Client: My target is a YmaF family protein from Clostridium, possibly just one domain of it.

Target sequence: MEKHSHAYSGSTTYNDGHIHHYGGVTAKAKSGVPHCHYMEGTTTYYEDHEHEYCTKTGPVIMLPNGLHYHYFETRVKLADGHIHYISGFTSAD

Starting binder, a 71-residue minibinder: SEDEEKAIKLFTAIGESESEEEAVALLEEAKKLKGGYGELASNFLSTLQKNKDLPKYQEAAKSFAKTLAEN

Predicted starting complex, target first:
Amino acid sequence: MEKHSHAYSGSTTYNDGHIHHYGGVTAKAKSGVPHCHYMEGTTTYYEDHEHEYCTKTGPVIMLPNGLHYHYFETRVKLADGHIHYISGFTSAD
Amino acid sequence: SEDEEKAIKLFTAIGESESEEEAVALLEEAKKLKGGYGELASNFLSTLQKNKDLPKYQEAAKSFAKTLAEN
Repeated sequence: MEKHSHAYSGSTTYNDGHIHHYGGVTAKAKSGVPHCHYMEGTTTYYEDHEHEYCTKTGPVIMLPNGLHYHYFETRVKLADGHIHYISGFTSAD
Repeated sequence: SEDEEKAIKLFTAIGESESEEEAVALLEEAKKLKGGYGELASNFLSTLQKNKDLPKYQEAAKSFAKTLAEN
């Protein structure tokens, strides 16, 4: 029973006049079966605030070479009176 | 910013590290960064030690540094 994870990084949507950056590694999930990954973290700061996020990726997206990746999107937690969204694709594994 | 430039250098170095020991040492230095980068480095370190998947964290670090450099 093999488990694996994916790397991710990106920038939030532009809201309230700025963006934040984020990066990390997903939680592990079982290889070789339909699955999703939990991902959580905190963005970088902009003017002394940051946003937390916690979400689950979408399902497996297969590449021709047998590797796979996942789409993710979520709203970050409210901070400093506003929100941003994150979205993107994880690394292939 | 100065913090961002330091973060780019440290996370690039983490991605180019050649051992878990080197990556951990670089992450310990990165924890001292301001601007939220220290918190991100702390999360990398704790989850790396739990998951033991060094190549994945090197990949994530390099990708994050690239994201910062492009903005």

Where does it sit?

Consultant: The site is a set of target strands and their flanking loops, faced by the binder's helices 3 and 4 and the loop before helix 3. All structures and binding effects here are model predictions, not experimental findings.

Client: Could F64->I, in the binder's helix 4, boost binding?

Consultant: No, predicted binding falls sharply. The phenylalanine lies against target H21, Y22 and T44, whereas with isoleucine the binder cannot be placed reliably. A shorter, branched side chain probably cannot cover that patch as a flat ring does.

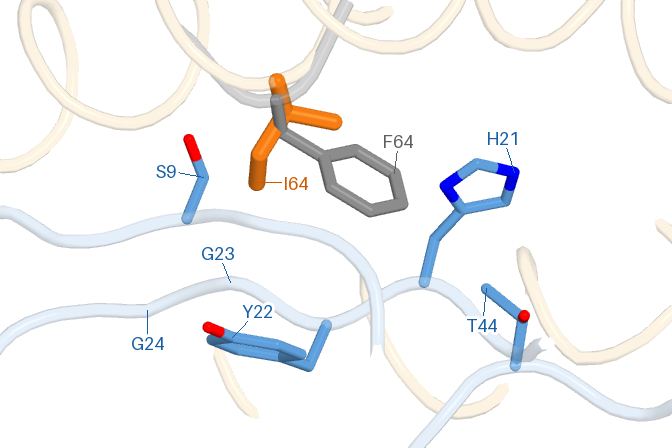
F64->I near target H21, Y22 and T44, with the old side chain gray, the new one orange and target residues blue. Dashes in these pictures mark polar contacts in a single prediction; the text follows the consensus of the predictions, so the two can differ.

Client: Does Y57->N, also in helix 4, make a better or a worse binder?

Consultant: A better one, by prediction, and it becomes the running best. Tyrosine rests on target V25, which asparagine only grazes. Binder A60 gains contact with target G24, while binder N51 stops packing against target K28. Removing the bulky ring may let the helix settle closer. Binder E39 also ends up near target E50, a like charge.

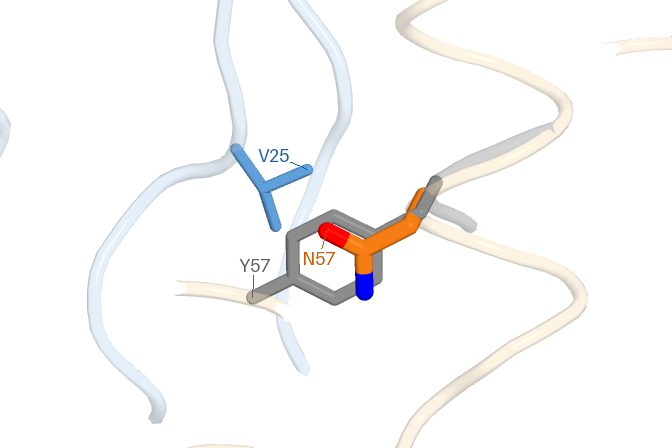
Y57->N beside target V25.

Client: Does E39->K, in helix 3, weaken the binder?

Consultant: No, it is predicted to bind far more strongly, and this is the new running best. Glutamate hydrogen-bonds to and lies against target Y45, but sits near the negative E50. Lysine gives up Y45, packs against target T42 and E50, and forms a salt bridge with E50. Turning repulsion into attraction plausibly explains the gain. Binder L40 also picks up target Y22 and T44, and binder N51 hydrogen-bonds to the backbone of target T26.

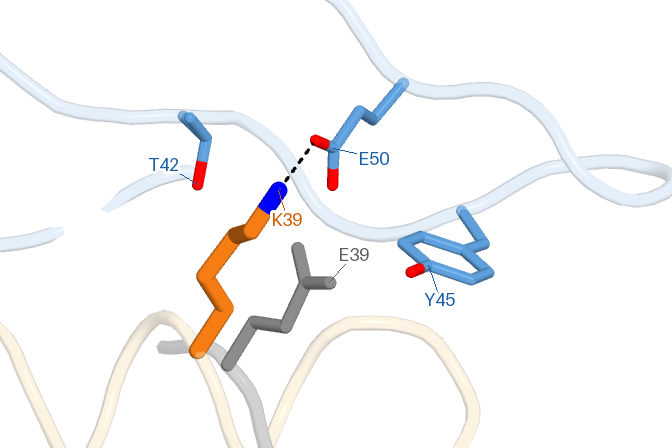
E39->K with target T42, Y45 and E50.

Client: I'm considering ordering L40->T. Does it bind better or worse than the running best?

Consultant: Neither; predicted binding is about the same, so L40 stays. Threonine trades this helix 3 leucine's packing against target Y22 and T44 for a hydrogen bond to the backbone of target T42. Binder N43 gains a hydrogen bond to the backbone of target E40, but binder G35 loses its bond to target Y45. These and other shifts seem to cancel.

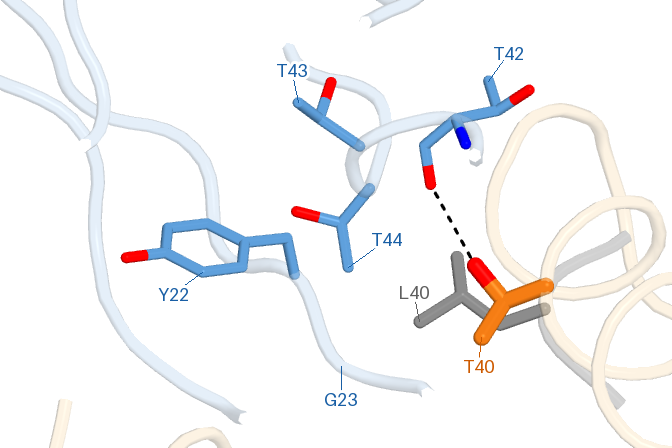
L40->T with target Y22, T42 and T44.

Client: Could S63->A, in helix 4, boost binding?

Consultant: No, binding is expected to stay level, and the serine is kept. Alanine loses the side-chain hydrogen bond to target S9 but retains the backbone one, suggesting that the hydroxyl adds little.

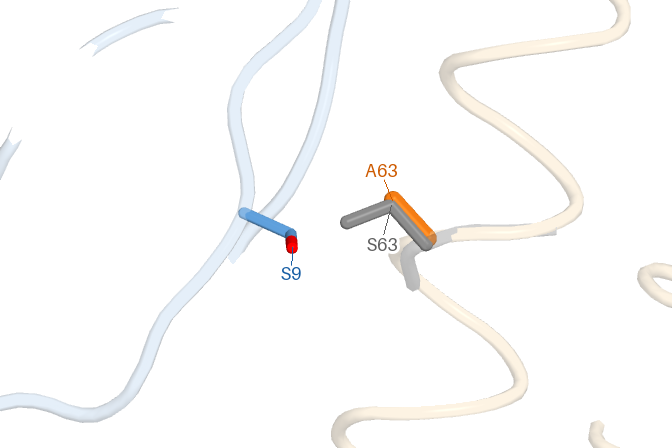
S63->A beside target S9.

Client: Is the binder better or worse with N51->Y, in helix 3?

Consultant: Much worse, by prediction. Asparagine hydrogen-bonds to the backbone of target T26 and contacts target K28. Tyrosine keeps the K28 contacts and adds packing against target A27, but loses the T26 bond, while binder L40 leaves target Y22 and T44. A small polar group seems to suit this loop better than a ring.

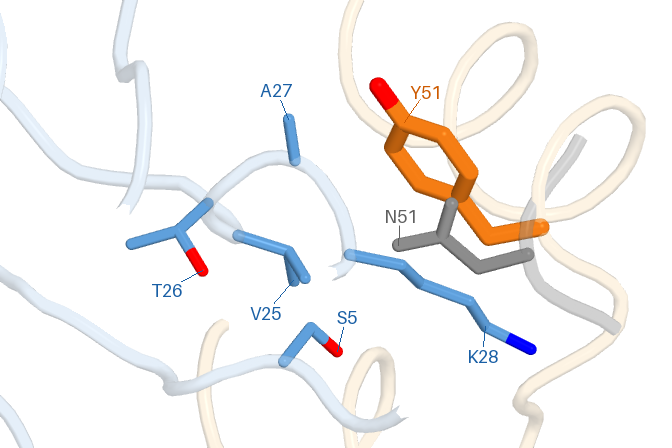
N51->Y with target T26, A27 and K28.

Client: I wonder whether Y37->R, in helix 3, makes it a weaker binder.

Consultant: Yes, far weaker in the predictions. Tyrosine leans on target T44, and with arginine no dependable binding arrangement emerges. A flexible, charged chain may be a poor replacement for the ring there.

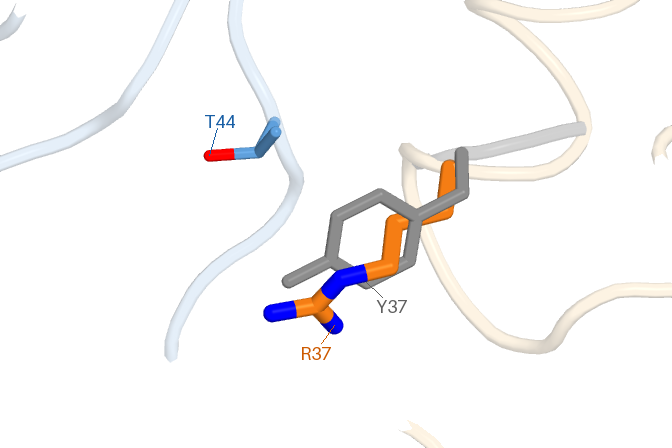
Y37->R beside target T44.

Client: If I order Y37->F, should I expect better or worse binding than the running best?

Consultant: Worse; predicted binding drops steeply. Phenylalanine still touches target T44, so the contacts don't explain the loss. Both replacements lack tyrosine's hydroxyl, which suggests it matters, though its role is unclear.

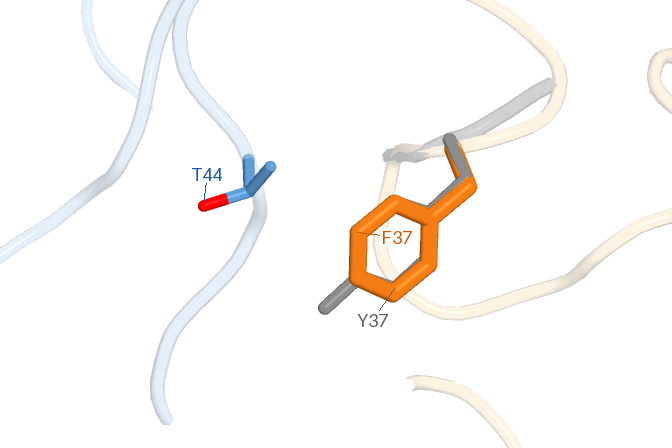
Y37->F beside target T44.

Client: Could F64->I boost binding now that the binder carries N57 and K39?

Consultant: No, a large loss is again predicted. Phenylalanine's contacts with target H21, Y22 and T44 give way to a complex that cannot be modelled with confidence. The gains elsewhere apparently cannot make up for the ring.

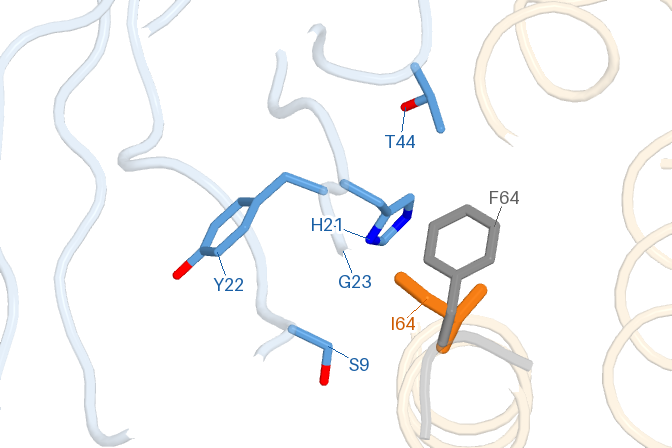
F64->I with target H21, Y22 and T44.

Client: Does L68->P, in helix 4, give a better or a worse binder?

Consultant: A far worse one, as modelled. Leucine sits against target H21, but proline makes no lasting target contact, and the binder docks differently. Proline lacks the backbone hydrogen that a helix uses for bonding, so it may distort the helix as well as remove the packing.

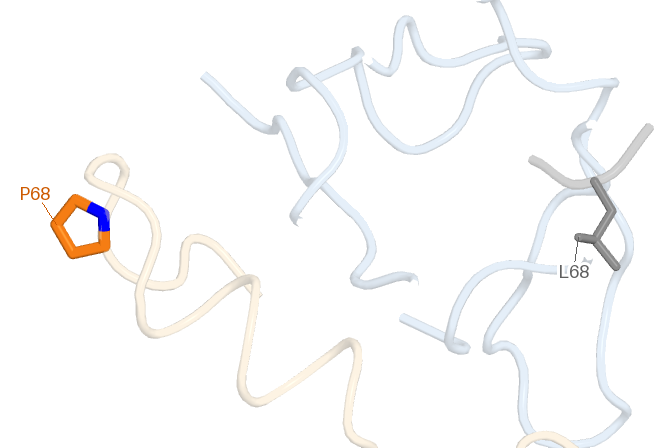
L68->P, with the old binder overlaid on the new pose and no target residue near enough to draw.

Client: Does N51->W weaken binding?

Consultant: Yes, predicted binding is much weaker. Like tyrosine, tryptophan packs against target A27 and K28 and keeps the backbone bond to K28, but forfeits asparagine's bond to target T26. Binder L40 again loses target Y22. Both rings may be too bulky, nudging helix 3 out of place.

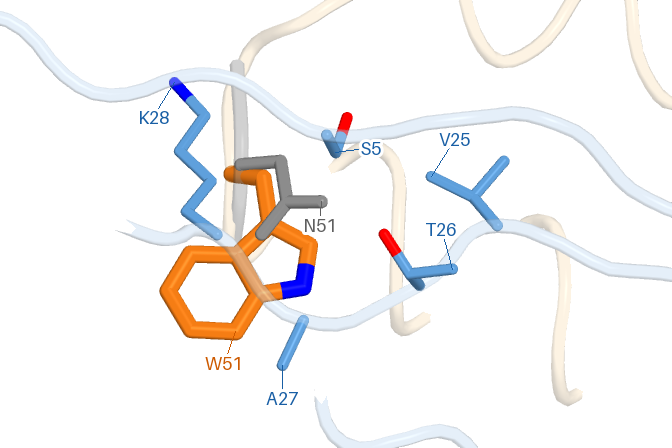
N51->W with target T26, A27 and K28.

Client: I'm weighing an order of G36->N, in the loop before helix 3. Is it better or worse than the running best?

Consultant: Worse; expected binding drops a long way. Glycine only brushes target T44 and Y45, and asparagine packs against both. However, binder K39 loses target T42, and binder L40 loses target Y22 and T44. The added side chain may act as a wedge, holding helix 3 away.

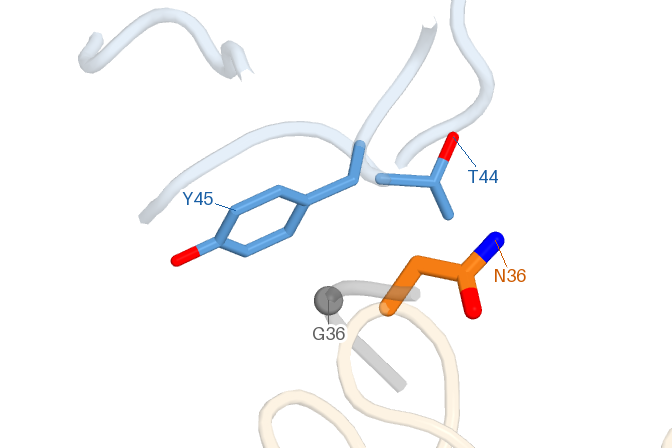
G36->N with target T44 and Y45.

Client: Could F64->N boost binding?

Consultant: No, it is predicted to reduce binding greatly. As with isoleucine, the packing against target H21, Y22 and T44 goes, and no convincing complex is found. Small, polar asparagine presumably cannot replace a broad hydrophobic face.

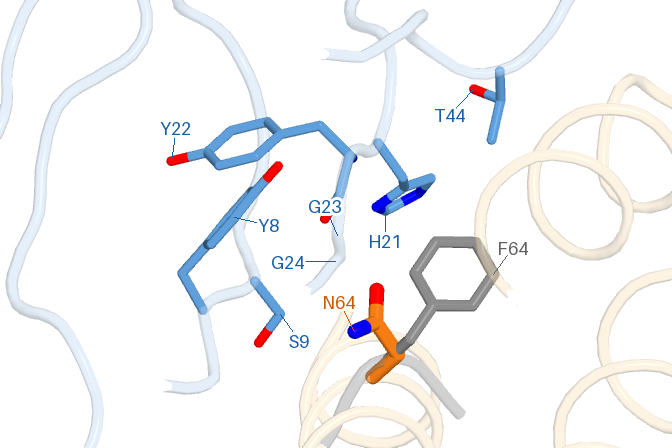
F64->N with target H21, Y22 and T44.

Client: Does the loop substitution G35->H make the binder better or worse?

Consultant: Much worse, the predictions say. Histidine keeps glycine's backbone-to-backbone hydrogen bond with target Y45 and adds packing against it. Yet binder L40 loses target Y22, and binder S63 loses its backbone bond to target S9. The loop may need glycine's small size or unusual backbone freedom.

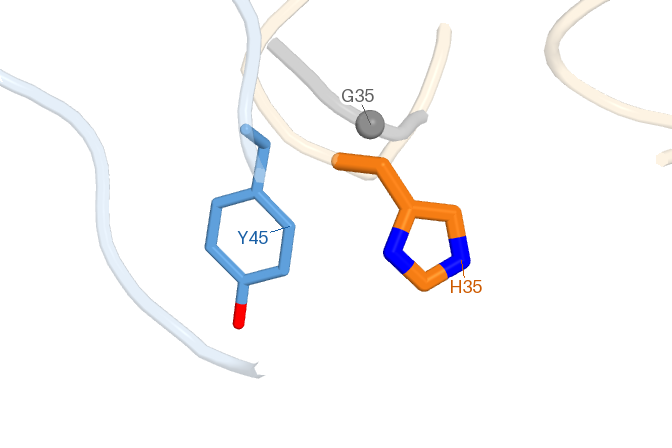
G35->H beside target Y45.

Client: I wonder whether L40->I makes it a weaker binder.

Consultant: Not weaker; it is predicted to be stronger and becomes the running best. Isoleucine keeps leucine's contact with target T44 but drops Y22. Binder F64 shifts from target T44 to G23, binder K39 leaves target T42, and binder N43 hydrogen-bonds to the backbone of target E40. Threonine also brought that bond without an overall gain, so the benefit may come from combining their shared branching near the backbone with hydrophobic packing.

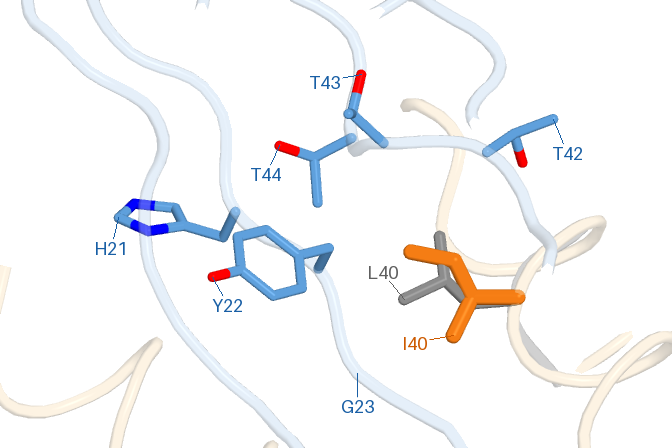
L40->I with target Y22, G23, T42 and T44.

Client: Would ordering F64->W get me better or worse binding than the running best?

Consultant: Far worse, by prediction, so the phenylalanine stays. Tryptophan keeps its contacts with target H21, Y22 and G23 and adds T44, and binder E59 gains a hydrogen bond to target S91. But binder K56 loses target V25, and binder T67 loses target H21. The larger ring may prop helix 4 away from the surface.

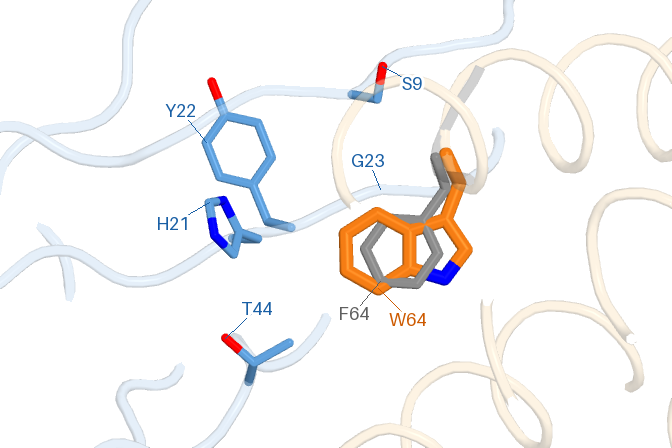
F64->W with target H21, Y22, G23 and T44.

Client: Which design is best overall?

Consultant: The one carrying Y57->N, E39->K and L40->I. It is predicted to bind far better than the start, with a confidently modelled interface.

Final sequence: SEDEEKAIKLFTAIGESESEEEAVALLEEAKKLKGGYGKIASNFLSTLQKNKDLPKNQEAAKSFAKTLAEN

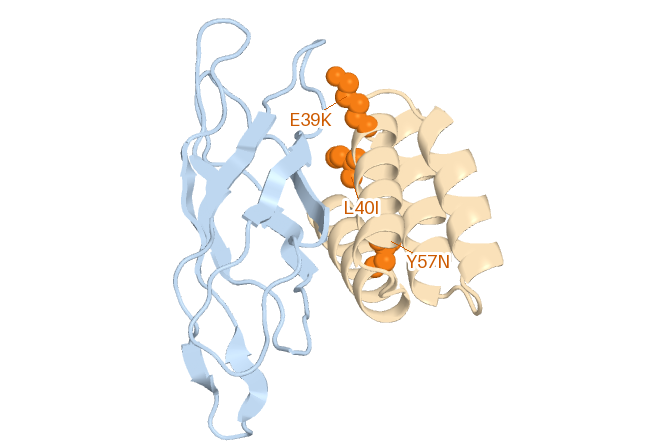
The whole final complex, with the target pale blue, the binder pale orange and the side chains that differ from the start as orange spheres.

Client: What does this target want from a binder?

Consultant: In helix 4, the predictions favor phenylalanine at 64 over target H21, Y22 and G23, leucine at 68 against target H21, and asparagine over tyrosine at 57. Position 63 takes serine or alanine.

In helix 3, they favor a positive charge at 39 facing target E50, tyrosine at 37 and isoleucine at 40 against target T44, and asparagine at 51 bonding to the backbone of target T26. The preceding loop does best with glycine at 35 and 36. Binder F44 over target G23 and G24, and binder K56 salt-bridged to target D93, also form part of the interface, though neither is varied here.

The predictions argue against a negative charge near target E50, proline at 68, large rings at 51, and either shrinking or enlarging the ring at 64. Extra local packing repeatedly comes with lost contacts elsewhere, so the favored side chains appear to be those that let both helices lie close to the target.